# Reading a nanobody interface, swap by swap

The target is a glycosyltransferase subfamily 4-like N-terminal domain-containing protein from Enterobacteriaceae.

Target sequence: MSKKITVFGTRGIPDVLGGVETHCQNLYPAIKQQFDADICVIARSPYVNYKRSVYKKVETYALWAPKKRSLEAIVHSVLAAFRTRIDHSDIVHVHAIGPGLVIPLLRVMGKKVVFTHHGPDYDRQKWGFVAKKILLLGERWAVRYANEVIVISEVINQLIQKNMVAMMRI

Starting nanobody, numbered sequentially rather than by an antibody scheme: EVQLVESGGGLVQPGGSLRLSCAASGYTDSIAYEGWYRQAPGKGREFVAAISRDGITKYADSVKGRFTISRDNSKNTVYLQMNSLRAEDTAVYYCAADLRDGFGPLYWGQGTQVTVSS

Folding the sequences together gives this model.
Amino acid sequence: MSKKITVFGTRGIPDVLGGVETHCQNLYPAIKQQFDADICVIARSPYVNYKRSVYKKVETYALWAPKKRSLEAIVHSVLAAFRTRIDHSDIVHVHAIGPGLVIPLLRVMGKKVVFTHHGPDYDRQKWGFVAKKILLLGERWAVRYANEVIVISEVINQLIQKNMVAMMRI
Amino acid sequence: EVQLVESGGGLVQPGGSLRLSCAASGYTDSIAYEGWYRQAPGKGREFVAAISRDGITKYADSVKGRFTISRDNSKNTVYLQMNSLRAEDTAVYYCAADLRDGFGPLYWGQGTQVTVSS
């Protein structure tokens, strides 16, 4: 039987500017070619011109997101998390540490969660103190509670291990 | 903050060429990707082209082979060279930048009009 994979934490596919977006645009068609899985990527509605679409046999669905910078990813991720229950998702693939904040909720809902870490957004110095603490919490929760964690480089892997050791000493 | 200012739009005949520029200022070292979207009247914004900080490019299928995106790091400027222009390329062209965060919308310029008409 095919598994239902629901993906969020990206602005969308196809043809959306960004690194996470480009990664997802290439990844899920490749997974679809190699495995018998039903894949749906949940997009943020401001970035796409569809409500529902298909890209190289990958389903896409646009879900509302607020336009305010501080709320866009979090509100969308919460809505997407509840959508996974309606869609009866077997596996939920969450991208980036901001959306990673909802991973404990997904686990309470009984979902198997794969998390991909795309880099430490909090180190880009565009975030105030409170926002950085929230992002670090999202990173901790995502790494601690996801069933599987994927990193895009060894540098990110070492950073995650350093942060987890520091948190354990507390 | 990042500010993006487009220039180079105008009126051009079919088959002609135009070069758009997007000058970035502010916290430009934080930009991971820059690119172009366009919006024709009555339509949604659509992706045109992007370039990463490392020079990796991406194009919409409708513009591949006709448009070239490039970057001049010394001027913090991204260019869109548009060749073999068609009437359907008529739109407002917007520069966009991504600082790569889990929370954020893209940064947008104010747009520059490109009109392809006889």

Every structure and every effect on binding described here comes from computation, not from an experiment.

## Trial 1

Problem: The binder's framework residue Ala96 just grazes target Leu17. What does Ala96Phe do?

Solution: It is predicted to destabilize the complex greatly. No reliable binding arrangement emerges, perhaps because a phenyl ring cannot fit where a methyl group sits.

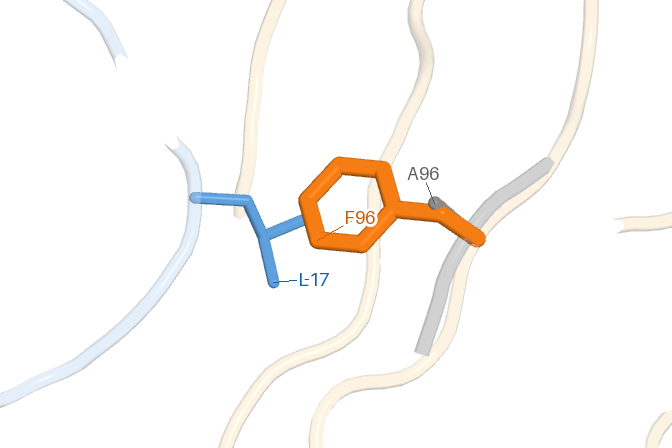
Ala96Phe overlaid on the earlier pose beside target Leu17, with the old side chain gray, the new one orange and the target blue. The close-ups each come from a single predicted structure, whose polar contacts are dashed; the text counts only contacts that most of the models share.

## Trial 2

Problem: In the binder's CDR3 loop, Phe103 nestles among target Ala73, Ile74, Gly98, Leu101, Trp127 and Leu135. How does Phe103Asp fare?

Solution: The variant is expected to be a much weaker binder, and it cannot be placed with confidence. Burying a carboxylate among these largely nonpolar residues probably costs too much.

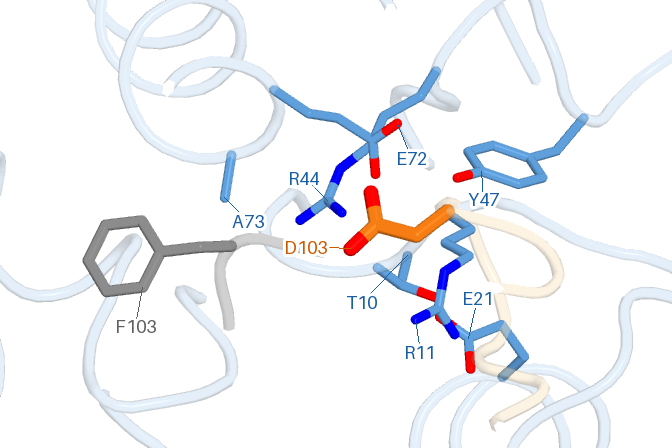
Phe103Asp overlaid on the earlier pose, with target Arg11, Arg44, Glu72 and Ala73.

## Trial 3

Problem: The backbone of binder Leu99, in CDR3, hydrogen-bonds to target Arg124. What follows from Leu99Phe?

Solution: The predicted effect is strongly negative, and the binding geometry becomes uncertain. The contacts do not explain this, since phenylalanine offers the same backbone groups.

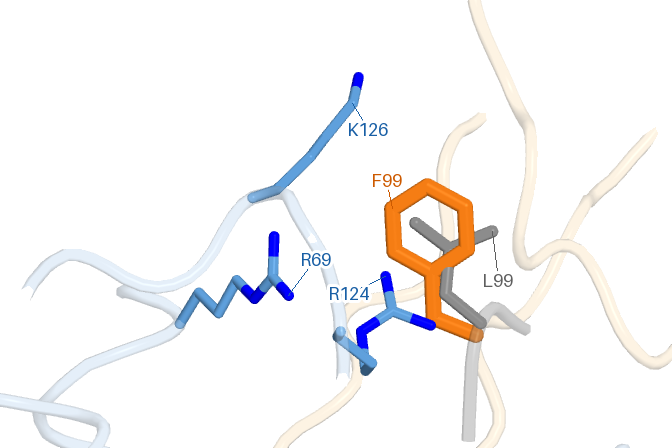
Leu99Phe with target Arg69, Arg124 and Lys126.

## Trial 4

Problem: Binder Gly104, in CDR3, makes a backbone hydrogen bond to target Arg11. What happens with Gly104Lys?

Solution: The swap is predicted to destabilize the complex. Lysine keeps that bond and reaches target Trp127, while binder Phe47 loses touch with target Leu17. A positive charge may be unwelcome so near Arg11.

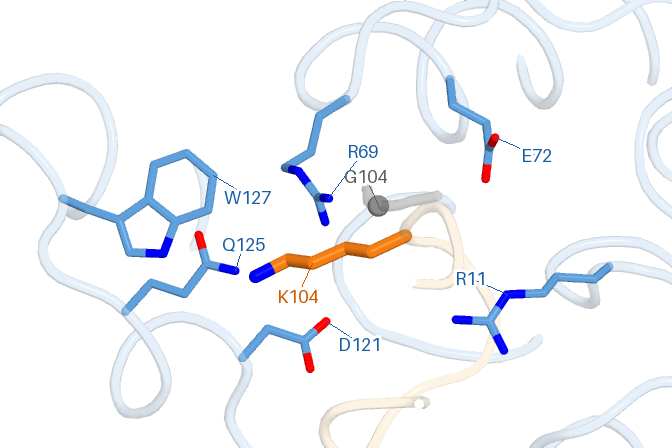
Gly104Lys with target Arg11, Arg69, Asp121 and Trp127.

## Trial 5

Problem: Gly35, in the binder's CDR1, makes only glancing contact with target Leu17. What should we expect of Gly35Asn?

Solution: A much weaker binder is expected, with no dependable placement on the target. The site may lack room for asparagine's side chain.

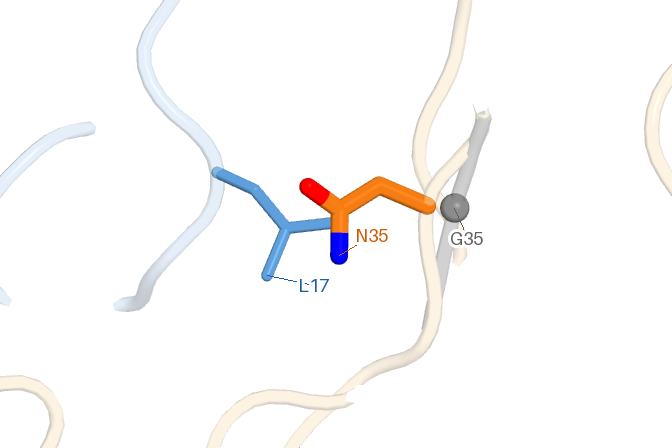
Gly35Asn overlaid on the earlier pose, with target Leu17.

## Trial 6

Problem: Binder Ala97, at the base of CDR3, also brushes target Leu17. How does Ala97Pro turn out?

Solution: The predicted effect is sharply negative, and no convincing complex emerges. Proline restricts the backbone and removes an amide hydrogen, which could distort the start of the loop.

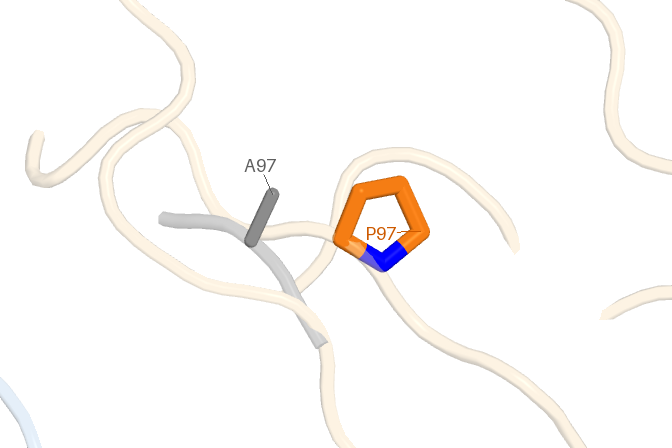
Ala97Pro, with no target residue near enough to be drawn.

## Trial 7

Problem: Binder Tyr33, in CDR1, lies against target Leu17, Gly18 and Gly19. In CDR3, Asp101 meets target Asp121, Leu106 meets target Arg11, Leu17 and Tyr47, and Tyr107 meets target Arg69. What does Tyr33His/Asp101Gly/Leu106Glu/Tyr107Val do?

Solution: It is predicted to destabilize the complex severely, leaving the pose unresolved. Shrinking both tyrosines and placing a charge beside target Leu17 are plausible causes, but no swap can be singled out. The starting design is still the running best.

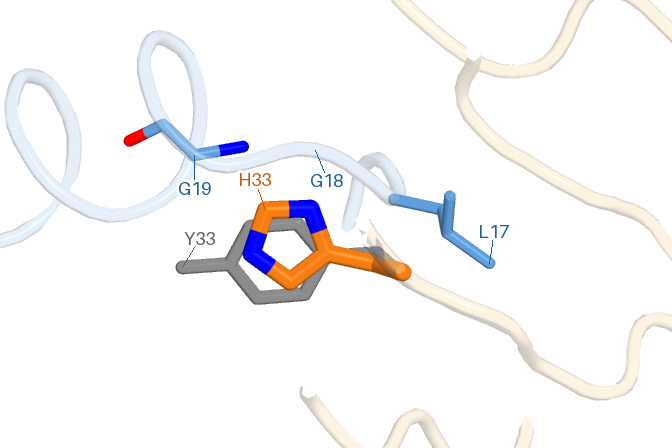
Tyr33His overlaid on the earlier pose, with target Leu17, Gly18 and Gly19.

## Trial 8

Problem: Binder Asp101 rests against target Asp121. What comes of Asp101Asn?

Solution: This swap is predicted to stabilize the complex, and the variant becomes the running best. Asn101 now lies against target His118 and Gly119. Binder Phe103 trades target Ile74 and Trp127 for Ala96 and Asp121, and binder Leu106 gains a backbone hydrogen bond to target Arg69. The amide keeps aspartate's shape without its charge, probably relieving repulsion from Asp121.

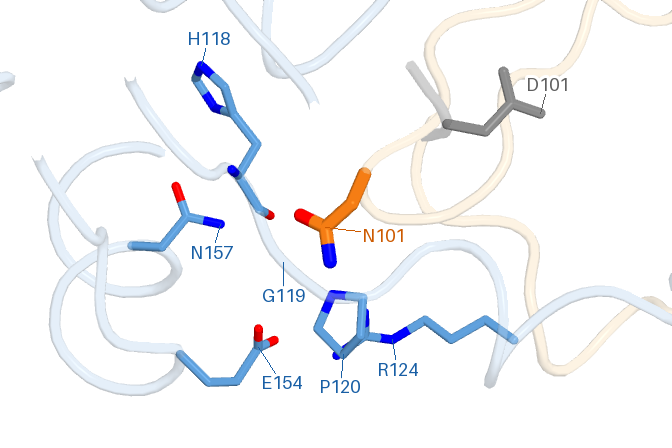
Asp101Asn, the old binder overlaid on the new pose, with target His118, Gly119 and Pro120.

## Trial 9

Problem: Binder Gly102, in CDR3, skims target Arg11, Val20 and Asp121. What is the effect of Gly102Ser?

Solution: The predicted effect is positive, so Ser102 joins Asn101 in the running best. Serine makes only light contact with target Arg11, Asp121, Asp123 and Lys126, which hardly explains the gain. It may make the loop less flexible.

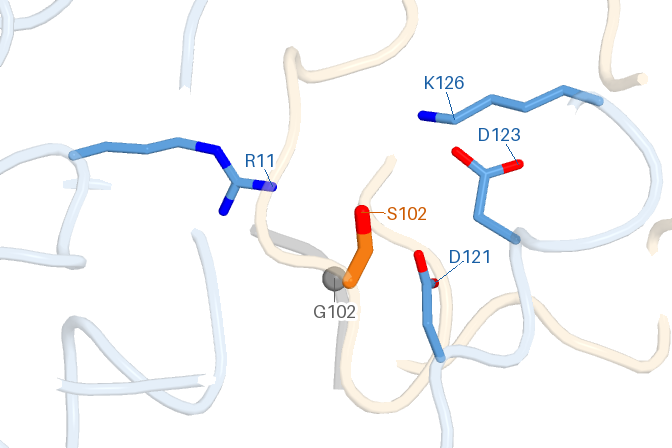
Gly102Ser with target Arg11, Asp121, Asp123 and Lys126.

## Trial 10

Problem: Binder Pro105, in CDR3, leans on target Arg69 and Glu72, its backbone hydrogen-bonded to Arg69. How does Pro105Gln fare?

Solution: It is expected to give a far weaker binder. Glutamine hydrogen-bonds to target Glu72 and the Lys67 backbone, but the pose shifts. Binder Asn101 leaves target His118 and Gly119, and binder Phe103 loses a backbone hydrogen bond to target Arg44. In this version of the loop, the rearrangement seems to cost more than the new bonds repay.

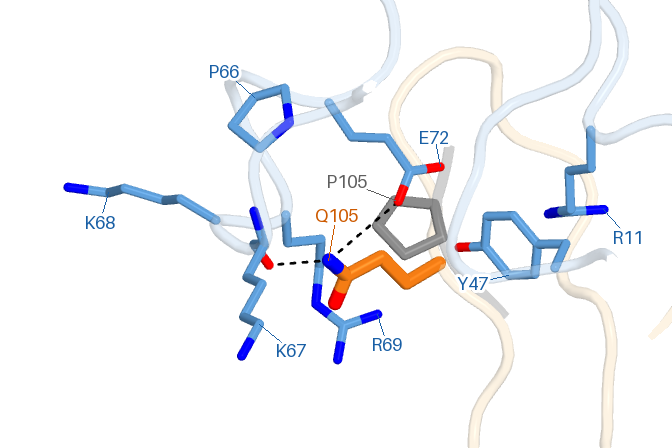
Pro105Gln with target Lys67, Arg69 and Glu72.

## Trial 11

Problem: In the running best, binder Leu99 touches target Asp123, and binder Phe103 sits among target residues including Ala73, Ala96, Trp127 and Leu135. Binder Gly104 and Pro105 bond through their backbones to target Arg11 and Arg69, respectively. What does Leu99Ile/Phe103Thr/Gly104Asp/Pro105Gln do?

Solution: The set is predicted to stabilize the complex, and all four swaps enter the running best. Ile99 rests on target Arg124. Thr103 touches target Val20 and hydrogen-bonds to target Arg44 and the Gly9 backbone. Asp104 forms a salt bridge with target Arg124, though it lies near the like-charged Asp121. Gln105 bonds to target Glu72 and the Lys67 backbone while keeping the bond to Arg69.

No single swap can take the credit. Since Pro105Gln alone is unfavorable, its value apparently depends on its neighbors.

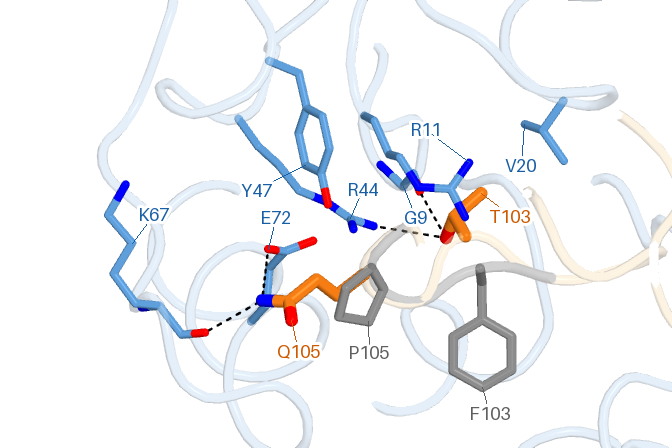
Phe103Thr and Pro105Gln with target Gly9, Val20, Arg44, Lys67 and Glu72.

## Trial 12

Problem: Binder Asp104 sits near both target Arg124, which attracts it, and target Asp121, which repels it. What happens with Asp104Gly?

Solution: The predicted effect is strongly negative. The backbone bond to target Arg11 survives, but the salt bridge is gone. This swap isolates the aspartate and suggests that its attraction to Arg124 outweighs the repulsion, in keeping with lysine's poor showing here.

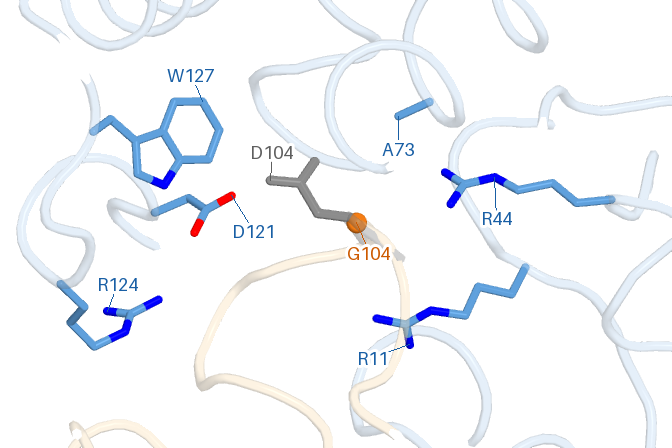
Asp104Gly with target Arg11, Asp121 and Arg124.

## Trial 13

Problem: Binder Ile56, in CDR2, touches target Gln158. In CDR3, Asp98 and Asp104 form salt bridges with target Arg11 and Arg124, respectively, and Asn101 lies along target His118, Gly119 and Pro120. What follows from Ile56His/Asp98Phe/Asn101Lys/Asp104Phe?

Solution: The variant is expected to be a far weaker binder, and no trustworthy pose is found. Removing both carboxylates and adding a lysine probably suits this arginine-rich surface poorly, although the four effects cannot be separated.

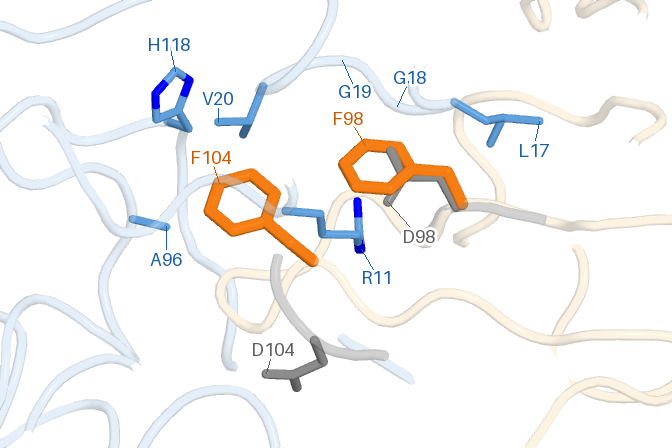
Asp104Phe and Asp98Phe overlaid on the earlier pose, with target Arg11, Gly18, Gly19 and His118.

## Trial 14

Problem: Binder Ile99 lies against target Arg124. How does Ile99Tyr turn out?

Solution: The predicted effect is about neutral, and the running best keeps isoleucine. Tyrosine touches target Arg124 and Lys126, and binder Asp104 gains a salt bridge to that lysine. However, binder Asp98 and Thr103 lose their hydrogen bonds to the target backbone, so gains and losses may cancel.

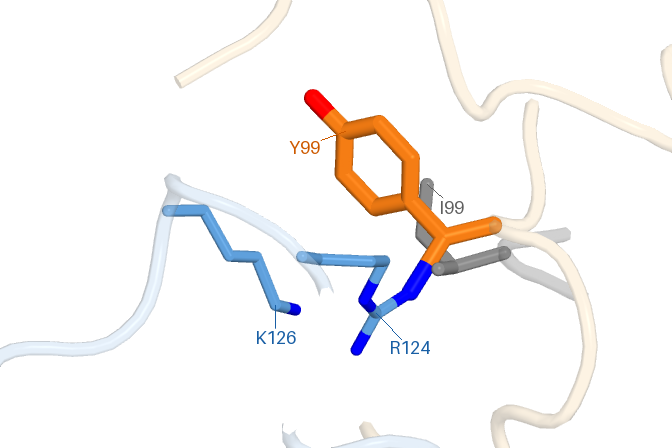
Ile99Tyr with target Arg124 and Lys126.

## Trial 15

Problem: Binder Tyr27, in CDR1, has no lasting target contact. In CDR3, Asn101 lines target His118 to Pro120, Thr103 bonds to target Gly9 and Arg44, and the Leu106 backbone bonds to target Tyr47 and Arg69. What does Tyr27Phe/Asn101Ser/Thr103Ser/Leu106Val do?

Solution: It is predicted to destabilize the complex greatly. Ser101 moves to target Arg11 and Asp121, Ser103 bonds to the target Gly98 backbone, and binder Ser102 takes over target Gly9 and Arg44. Val106 keeps leucine's packing partners but loses its backbone bonds. The loop appears to slip along its site, though which swap drives this is unclear.

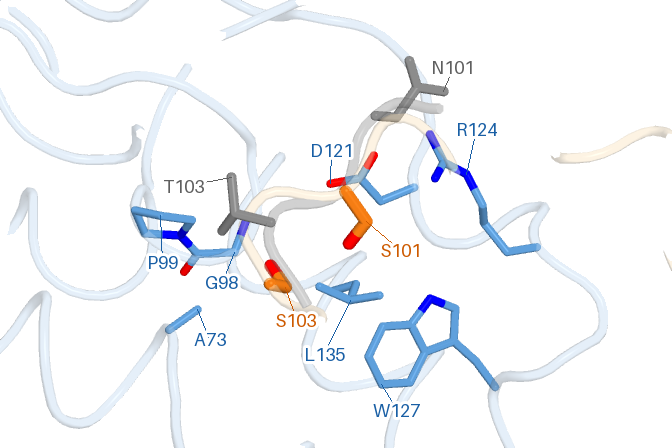
Thr103Ser and Asn101Ser, the old binder overlaid on the new pose, with target Gly98, Asp121 and Trp127.

## Trial 16

Problem: Binder Ile56 touches target Gln158, binder Ile99 and Asp104 engage target Arg124, and binder Gln105 bonds to target Lys67, Arg69 and Glu72. What comes of Ile56Ser/Ile99Leu/Asp104Gly/Gln105Pro?

Solution: A weaker binder is expected. Leu99 still reaches Arg124, but the Gln158 contact, the salt bridge and glutamine's side-chain bonds disappear, which likely accounts for the decline. The loss is milder than with Asp104Gly alone, hinting that glycine at 104 is better tolerated beside proline than beside glutamine.

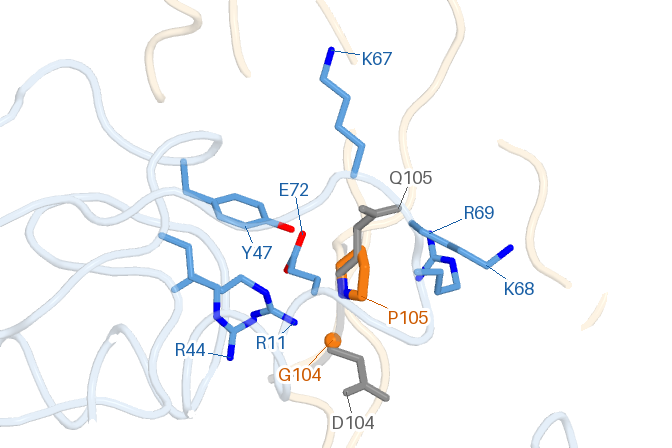
Gln105Pro and Asp104Gly with target Arg11, Lys67, Arg69 and Glu72.

## Trial 17

Problem: Binder Tyr27 has no consistent partner on the target. What is the effect of Tyr27Leu?

Solution: Predicted binding is essentially unchanged, and the running best keeps tyrosine. Leucine reaches target Lys126, but this contact seems too peripheral to matter.

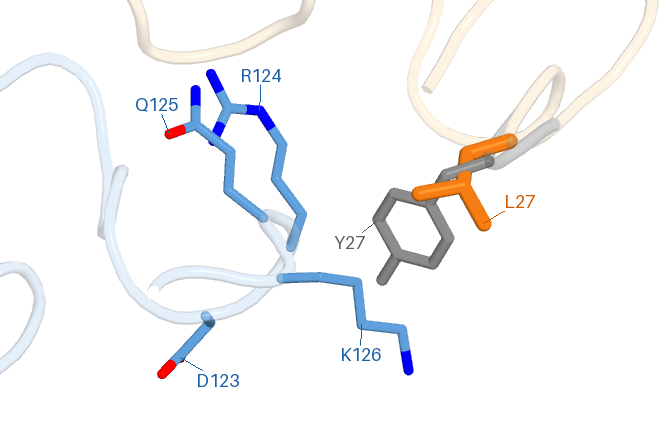
Tyr27Leu with target Asp123, Arg124, Gln125 and Lys126.

## What this target wants from a binder

The overall best is the design from trial 11, carrying Leu99Ile/Asp101Asn/Gly102Ser/Phe103Thr/Gly104Asp/Pro105Gln. It is expected to be a much stronger binder than the starting nanobody, and its interface is modelled with confidence.

Final sequence: EVQLVESGGGLVQPGGSLRLSCAASGYTDSIAYEGWYRQAPGKGREFVAAISRDGITKYADSVKGRFTISRDNSKNTVYLQMNSLRAEDTAVYYCAADIRNSTDQLYWGQGTQVTVSS

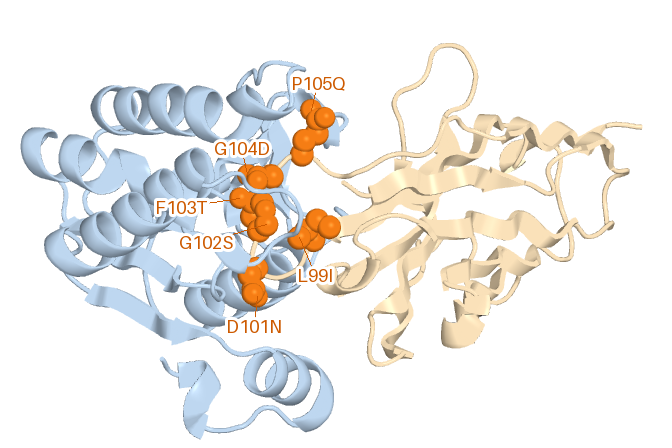
The whole final complex, with the target pale blue, the binder pale orange and the changed side chains as orange spheres.

The predictions favor an interface carried mainly by a polar CDR3. They place aspartates at binder positions 98 and 104, facing target Arg11 and Arg124, though only Asp104 is tested alone. They prefer neutral asparagine to aspartate at 101, and serine to glycine at 102. Hydrogen-bonding Thr103 and Gln105 are favored as part of a set with Ile99 and Asp104, and in that setting position 99 also accepts tyrosine.

Around this core, binder Tyr33, Tyr37, Ala50 and Leu106 give target Leu17 an aromatic and nonpolar seat, while binder Tyr107 rests on target Arg69. Nearby, the predictions favor keeping binder Gly35, Ala96 and Ala97 over asparagine, phenylalanine and proline, respectively. They also argue against phenylalanine at 99, aspartate at 103 or lysine at 104 in the starting loop, and against introducing Gln105 without its accompanying swaps.